# Fitting a minibinder to a Lactococcus GIY-YIG nuclease

A methionine juts from a helix of our target, with a lysine one turn along and a short strand nearby. The target is a GIY-YIG nuclease family protein from Lactococcus, or possibly one domain of it, and its partner here is an 87-residue helical minibinder. Every structure and binding effect we will discuss was computed, not measured.

Target sequence: MTNYEIIQNRMATLSSLLDMLSSKTFTKFNGLKPVMLPDKMRGVYVIYDIKSDPSDPKILYVGRTNNLRSRIYNNHLMGNESTARLKKHLTISPAYLTISDMALAKKFLIEKCAFKFISFPNAPRNAALAEFGLTSILQPEFLDLKPNEI

Starting binder: MSDQEEFEKKYDELMKRLEEVGRLGQGRKELEKVAYEIFTVIADYEQLLIKNNPGKPPEEQKKFLNEKVDEFLKKLVKVDEKLKKLQ

Here is the predicted structure of the unmutated complex.
């Protein structure tokens, strides 16, 4: 197999991930119970604003975790400034002036946002590559950049 | 309806049932065991779809995928019967 064919196969794999995300039903933060998320399951997830413009869901955040339940429920929804990275981003973003604290950020997640995820059991390398590829293509509004990269 | 569409429909039914049963009580061991089985079937299904990126032909690959998806659908139905007993 040539180098060109290998790259084409990798692009097709990324296309399949995008198709899978497109076809999945959104899971809202409103009414979310922990049992609706796999515990101790590695995966990649995407968080969307689906209510501000219902015709055009905005992609806010792409993440990877070794525990989908812990990351999405305990950290993103229920967490504080150190564990709820998207809520923190919202509180300091000039694009979201009305979200001035973590409580308002949580309210925004509950009222306006939803997510999708894809599981990668026992596949940490593939999960990482999927996160990087999806992040590159989806271009979420928020990225966890290190201070020396700003 | 394709086997993939039927799987997705059954998945949506299961997620709604998980929400209902979970509202009655979080942390129940039997509920968590059933939830684990459900998400394991779903994870394996998703990995199958990713690995078997549908190339333009081949009918053999399409037949293989349909047979595997039907296998996963049968597993999901069995686990849903366990979930129904917890309602």
């Amino acid at each position: 197999m040539t180098n060109y064919e290998i790259i084409q196969n990798r692009m097709a794999t990324l296309s399949s991930l995008l198709d899978m995300l497109s076809s999945k039903t959104f899971t809202k933060f409103n009414g979310l119970k922990p049992v609706m998320l796999p515990d101790k399951m590695r995966g990649v997830y995407v968080i969307y604003d689906i209510k501000s413009d219902p015709s055009d869901p905005k992609i806010l955040y792409v993440g990877r975790t070794n525990n989908l339940r812990s990351r999405i429920y305990n950290n993103h929804l229920m967490g504080n400034e150190s564990t709820a990275r998207l809520k923190k981003h919202l509180t300091i973003s000039p694009a979201y002036l009305t979200i001035s604290d973590m409580a308002l950020a949580k309210k925004f997640l509950i009222e306006k946002c939803a997510f999708k995820f894809i599981s990668f059991p026992n596949a940490p390398r593939n999960a990482a590559l999927a996160e990087f590829g999806l992040t590159s293509i989806l271009q979420p509004e928020f990225l966890d950049l290190k201070p020396n990269e700003i | 309806m394709s086997d993939q569409e039927e799987f997705e429909k059954k998945y949506d039914e299961l997620m709604k049932r998980l929400e209902e049963v979970g509202r009655l009580g979080q942390g129940r061991k039997e509920l968590e065991k059933v939830a684990y089985e459900i998400f394991t079937v779903i994870a394996d299904y998703e990995q199958l779809l990713i690995k078997n990126n549908p190339g333009k032909p081949p009918e053999e690959q399409k037949k293989f995928l349909n047979e595997k998806v039907d296998e996963f659908l049968k597993k999901l139905v069995k686990v849903d019967e366990k979930l129904k007993k917890l309602q």

At the start, the binder's second helix ran across the site, from the target's Val35 and Arg69 to that methionine, Met20, and its neighbour Lys24. Each set of substitutions was made on the best design so far and compared with it.

## 1. Asp12Ser and Tyr36Asp

Together, Asp12Ser and Tyr36Asp improved predicted affinity, and both were carried forward. Serine settled against the target's Thr25, which aspartate had only grazed, while binder position 36 lacked a steady contact before and after. The smaller, neutral serine may have fitted better, but we cannot separate the two effects.

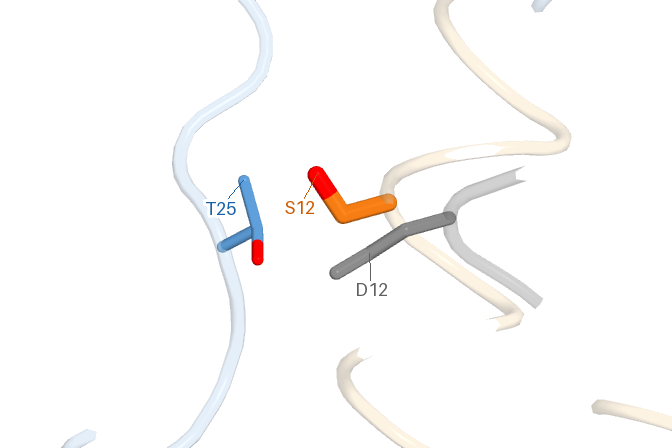
Asp12Ser beside target Thr25, with the old side chain gray, the new one orange and target residues blue. Here and below, any dashes link polar atoms that lie close in one sampled model; some don't hold up in repeat predictions, and the text doesn't count them.

## 2. Glu32Met and Phe39Trp

For Glu32Met with Phe39Trp, the prediction was a large loss of affinity. On the second helix, methionine traded a salt bridge with the target's Arg69 for contact with its Val35, although the binder's Asp36 took over the bridge. Tryptophan kept phenylalanine's partners, target Met36, Leu37, Pro38 and Phe117, and hydrogen-bonded to the Val35 backbone. Elsewhere, binder Leu18 and Glu46 lost packing, perhaps a sign of poorer seating.

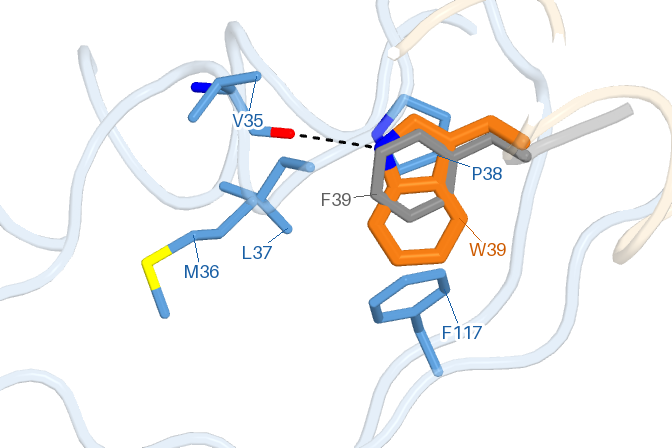
Phe39Trp with target Val35, Met36, Leu37, Pro38 and Phe117.

## 3. Glu8Asp, Glu19Asp and Arg23Leu

Introducing Glu8Asp, Glu19Asp and Arg23Leu into the first helix lowered predicted affinity. Asp8 exchanged packing against target Lys24 for a hydrogen bond to target Ser23. Asp19 gained a salt bridge to target Lys33, which Leu23 touched as arginine had. These contacts do not explain the decline.

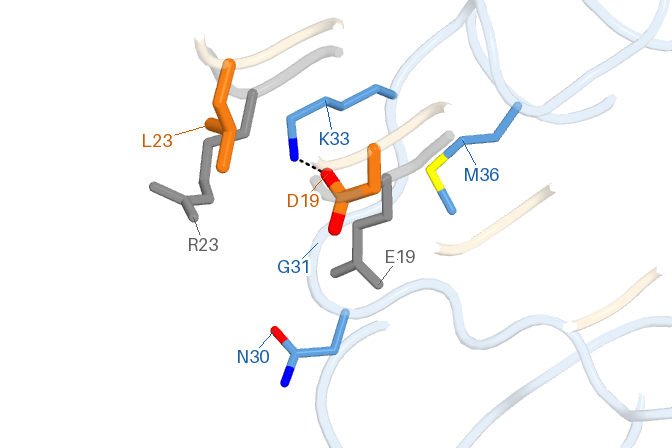
Glu19Asp and Arg23Leu near target Lys33 and Met36.

## 4. Glu46Tyr and Lys51Ile

With Glu46Tyr and Lys51Ile, binding would probably be severely compromised, and no reliable complex emerged. Binder Lys51 had no steady partner. Glu46, however, had rested against the target's Met20 and Ile118, paired with its Lys24 and hydrogen-bonded to its Ser119 backbone. A bulky, uncharged ring presumably could not do all that.

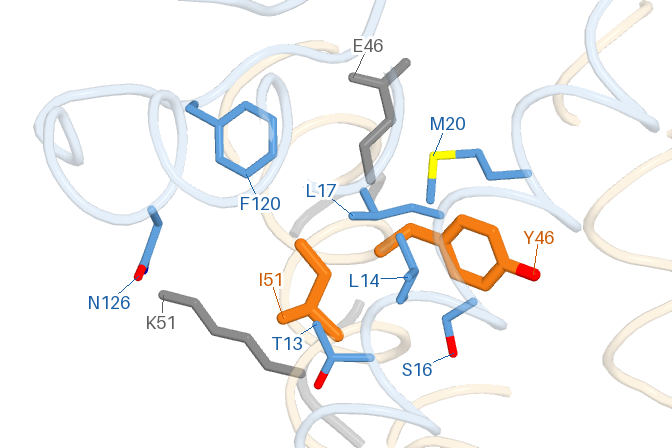
Glu46Tyr and Lys51Ile, laid onto the earlier pose, near target Leu17, Met20 and Phe120.

## 5. Met15Trp and Lys51Thr

Basically, Met15Trp and Lys51Thr pushed predicted binding far downward. Methionine had brushed the target's Met36, whereas tryptophan leaned on its Phe117; Thr51 remained unengaged. Binder Leu18 lost target Met36, so the large ring may have disturbed the neighbouring fit.

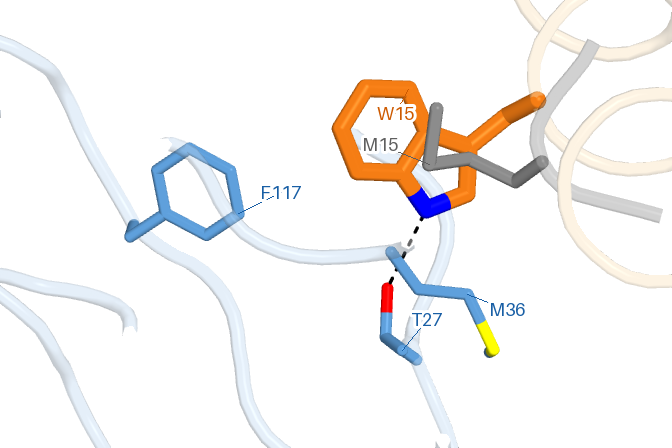
Met15Trp with target Thr27, Met36 and Phe117.

## 6. Glu8Gln, Glu46Ser and Lys51Glu

Glu8Gln, Glu46Ser and Lys51Glu were predicted to leave the binder much less potent. Gln8 kept target Lys24 and added Ser23, and Glu51 found no partner. Short, neutral Ser46 lost glutamate's salt bridge and hydrogen bond, while the binder's Gln47 let go of target Ser119 and Phe120. That loosening is the likeliest explanation.

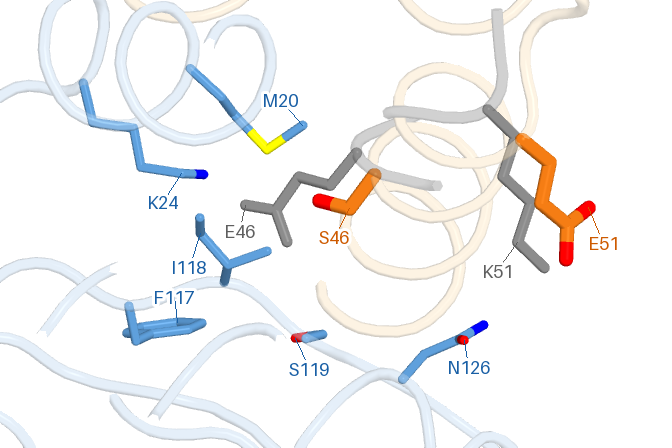
Glu46Ser and Lys51Glu with target residues including Met20, Lys24 and Ser119.

## 7. Glu8Ile, Leu31Val and Leu49Phe

Glu8Ile, Leu31Val and Leu49Phe gave a reduced computed affinity. Ile8 gave up target Lys24, while Val31 retained target Val35. Phe49 spread from the target's Met20 onto its Ser16, but binder Ile50 lost Met20, possibly crowded out by the ring.

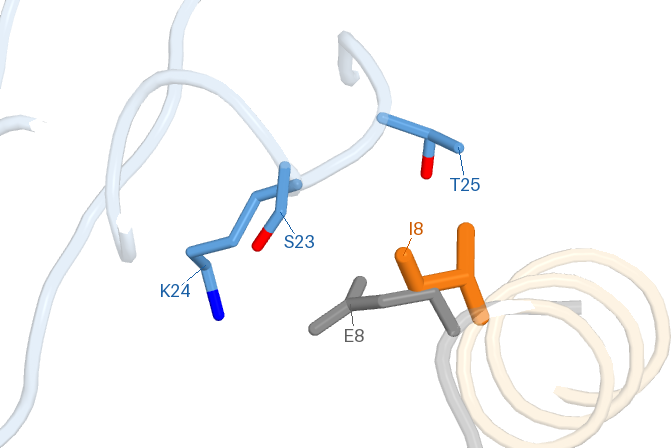
Glu8Ile beside target Ser23, Lys24 and Thr25.

## 8. Leu31Lys and Glu46Pro

For Leu31Lys with Glu46Pro, the predicted outcome was a steep loss of affinity, without a trustworthy binding arrangement. Lysine put a charge where leucine had met the target's Val35. Proline removed the acid that paired with target Lys24 and probably strained the second helix.

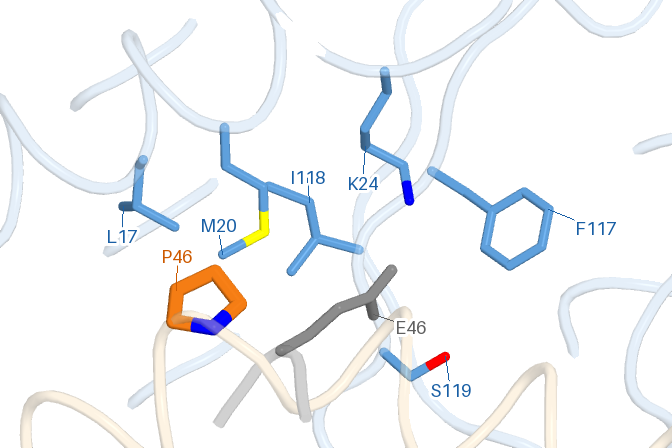
Glu46Pro, laid onto the earlier pose, near target Met20, Lys24, Ile118 and Ser119.

## 9. Tyr11Val, Glu32Leu and Phe39Met

Introducing Tyr11Val, Glu32Leu and Phe39Met sharply lowered predicted affinity. Val11 and Met39 both lost touch with the target's Phe117. As in design 2, a hydrophobic residue at binder position 32 turned to target Val35, leaving Arg69 to the binder's Asp36. That replacement bridge apparently could not offset the losses.

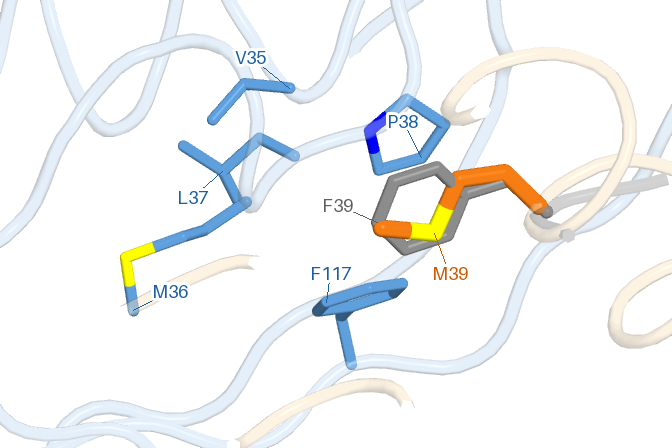
Phe39Met with target Val35, Met36, Leu37, Pro38 and Phe117.

## 10. Ser12Thr and Leu49Met

With Ser12Thr and Leu49Met, binding would probably be about the same, so neither was kept. Threonine hydrogen-bonded to the target's Thr25, and methionine covered its Met20 as leucine had. Both substitutions preserved the side chain's character, which may explain the tolerance.

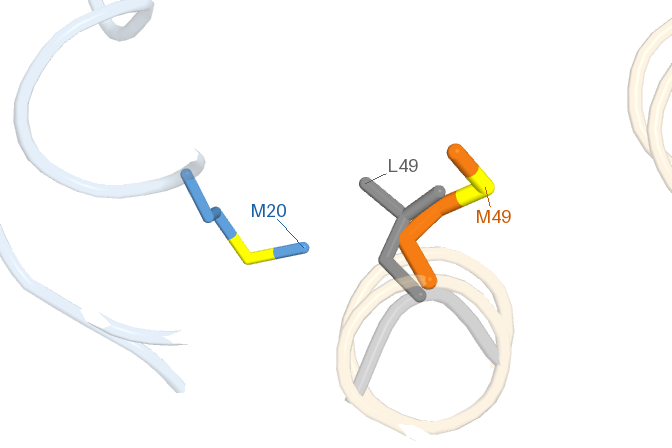
Leu49Met beside target Met20.

## 11. Ala43Glu, Glu46Arg and Asn52Ser

Ala43Glu, Glu46Arg and Asn52Ser drove predicted binding far down, leaving the complex uncertain. Binder Ala43 had nestled against target Met41 and Pro121, while Asn52 had scarcely reached the target. Glutamate may have crowded alanine's space, and arginine would be expected to repel target Lys24.

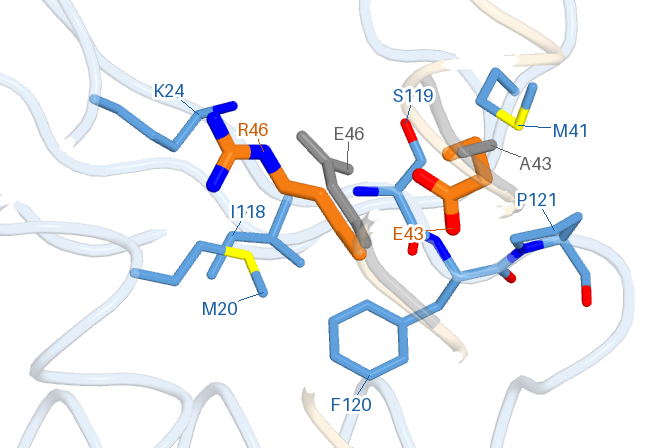
Glu46Arg and Ala43Glu, laid onto the earlier pose, near target Lys24, Met41 and Pro121.

## 12. Glu8Leu and Glu46Ala

Glu8Leu and Glu46Ala rendered the binder far less potent in the prediction, with no dependable placement on the target. Both glutamates had touched target Lys24. Alanine suits a helix, which suggests that the missing side chain at binder position 46 mattered more than backbone strain.

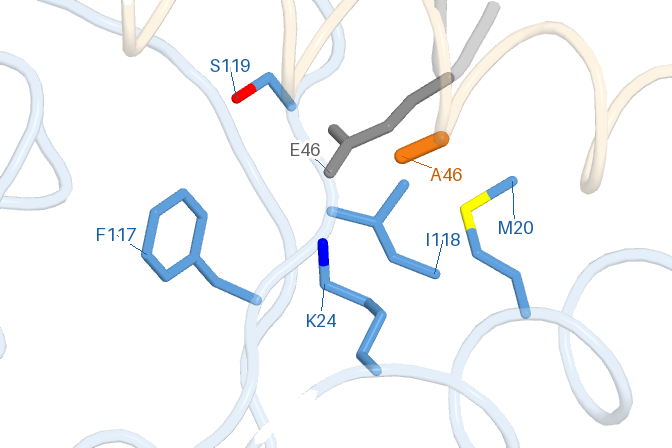
Glu46Ala, laid onto the earlier pose, near target Met20, Lys24, Ile118 and Ser119.

## 13. Glu8Leu and Ser12Leu

Glu8Leu with Ser12Leu gave a weaker predicted affinity. Leu8 left the target's Lys24, and Leu12 still met its Thr25, a polar edge that may offer leucine little. The loss was milder than in design 12, which also carried Glu8Leu, pointing again to the binder's Glu46.

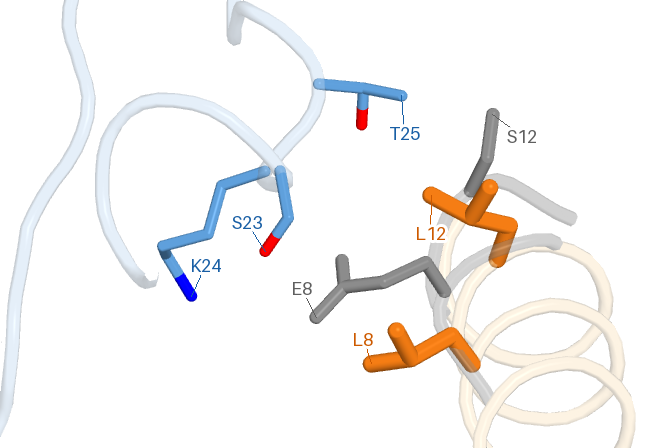
Glu8Leu and Ser12Leu beside target Ser23, Lys24 and Thr25.

## 14. Leu31Ile, Gln47Leu and Ile50Tyr

For Leu31Ile, Gln47Leu and Ile50Tyr, the predicted result was a loss of affinity. Ile31 hardly reached target Val35, and Leu47 could not make glutamine's hydrogen bond to the target's Ser119 backbone. Tyr50 gained target Thr13 and Asn126 but surrendered Met20. Any of these losses could have contributed.

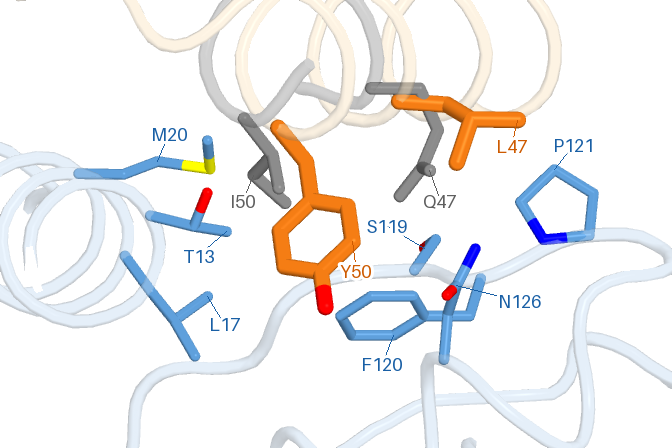
Ile50Tyr and Gln47Leu near target Leu17, Met20, Ser119 and Phe120.

## 15. Glu19Ala, Phe39Leu and Lys51Gln

Introducing Glu19Ala, Phe39Leu and Lys51Gln greatly lowered computed affinity. Ala19 still touched the target's Met36, and Gln51 had no steady contact. Leu39 held target Leu37 and Pro38 but lost Met36 and Phe117, suggesting that leucine covered this hydrophobic patch less well than phenylalanine.

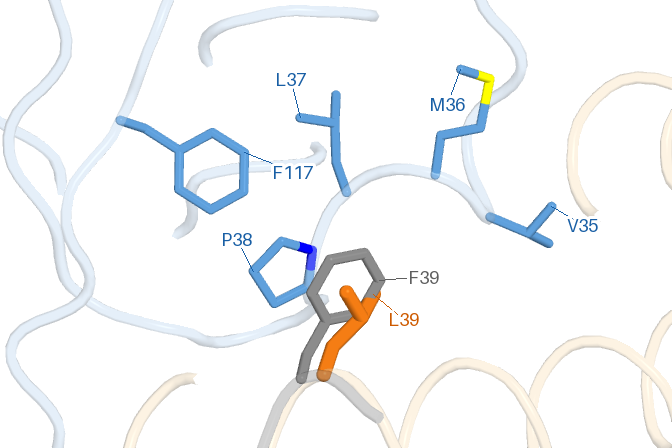
Phe39Leu with target Val35, Met36, Leu37, Pro38 and Phe117.

## 16. Arg28Gln, Pro57Ile and Glu60Ser

With Arg28Gln, Pro57Ile and Glu60Ser, binding would probably be improved, and all three were carried forward. These positions, in the second helix, following loop and third helix, lacked steady target contacts before and after. Elsewhere, binder Gln4 gained target Met20, while binder Phe39 and Ile50 lost some packing. The effect was presumably indirect, and the contacts leave it unexplained.

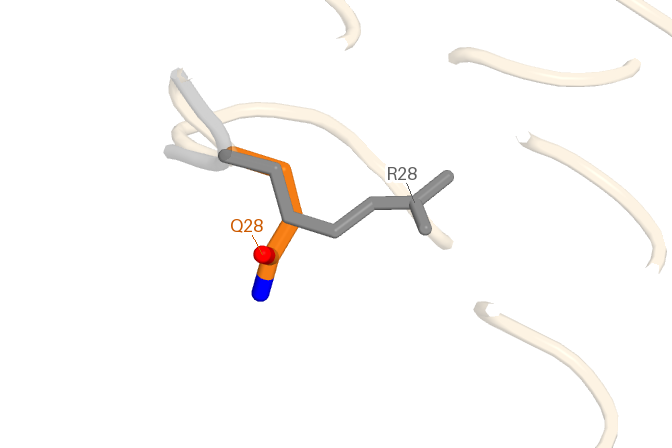
Arg28Gln, with no target residue close enough to draw.

## 17. Gln4Leu and Gly27Asp

Gln4Leu and Gly27Asp pushed predicted binding upward, and both were kept. Leu4 gave up glutamine's contacts with target Asp19 and Met20, and Asp27, in a loop, made no steady contact. The binder shifted: its Glu8 left the target, its Asn53 backbone hydrogen-bonded to target Ser16, and its Asp36 paired with target Arg69, though close to the like-charged target Asp39. The gain may have come from this reseating.

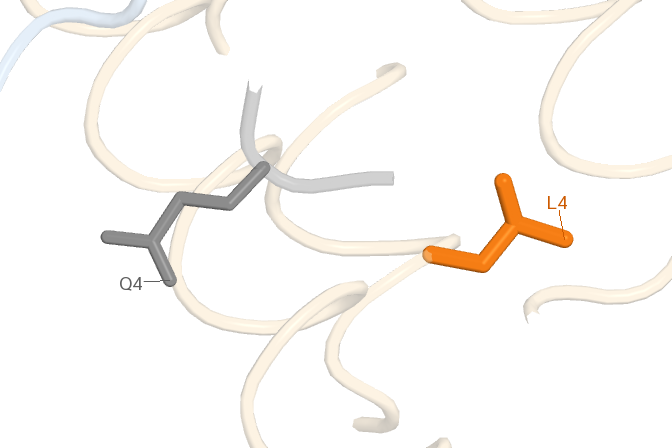
Gln4Leu, with the old binder laid onto the new pose and no target residue close enough to draw.

## 18. Ala43Glu and Glu46Lys

Ala43Glu and Glu46Lys were predicted to make the binder far less potent. Glu43 gained hydrogen bonds to target Ser119 but left Pro121. Lys46 lost glutamate's bond to Ser119 and placed a positive charge beside target Lys24, probably turning attraction into repulsion.

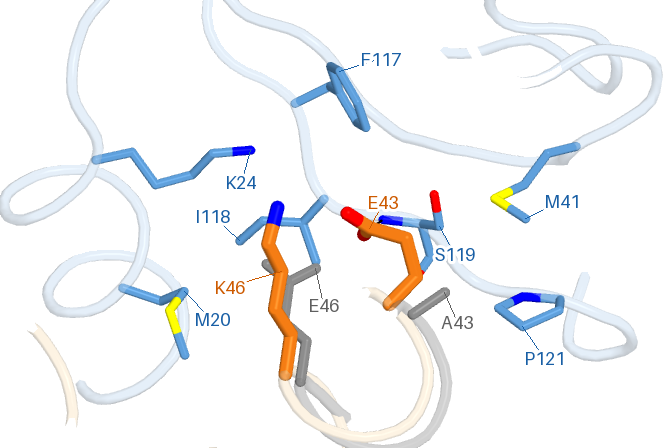
Ala43Glu and Glu46Lys near target Met20, Lys24, Met41, Ser119 and Pro121.

## What this target wants

Design 17 was the best overall, with a confidently modelled interface and much stronger predicted binding than the start. It carried Gln4Leu, Asp12Ser, Gly27Asp, Arg28Gln, Tyr36Asp, Pro57Ile and Glu60Ser.

Final binder: MSDLEEFEKKYSELMKRLEEVGRLGQDQKELEKVADEIFTVIADYEQLLIKNNPGKIPESQKKFLNEKVDEFLKKLVKVDEKLKKLQ

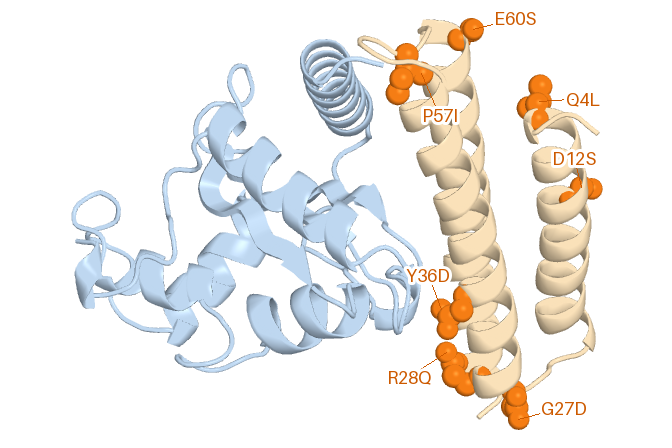
The final complex, with the target pale blue, the binder pale orange and side chains that differ from the start as orange spheres.

Above all, the predictions favored glutamate at binder position 46, reaching the target's Lys24 and Ser119 backbone. Every design that replaced it fared far worse, although none changed it alone. They also favored the binder's Phe39 over target Met36, Leu37 and Pro38, small Ala43 against target Met41 and Pro121, and Gln47 bonded to target Ser119. Aliphatic side chains at binder positions 49 and 50 suited target Met20, and acids at 32 and 36 met target Arg69.

In the final model, the binder's loop and third helix extended this interface. Its Ile57 and Leu65 covered target Met20, its Leu73, Leu76 and Val77 lay along target Val35 and Met36, and its charged residues paired with target Asp19 and Lys33.

The predictions argued against positive charge facing target Lys24, a larger or smaller substitute for binder Phe39, and aromatic rings at binder positions 49 and 50. What they favored was keeping the second helix's contacts intact and varying the positions around them.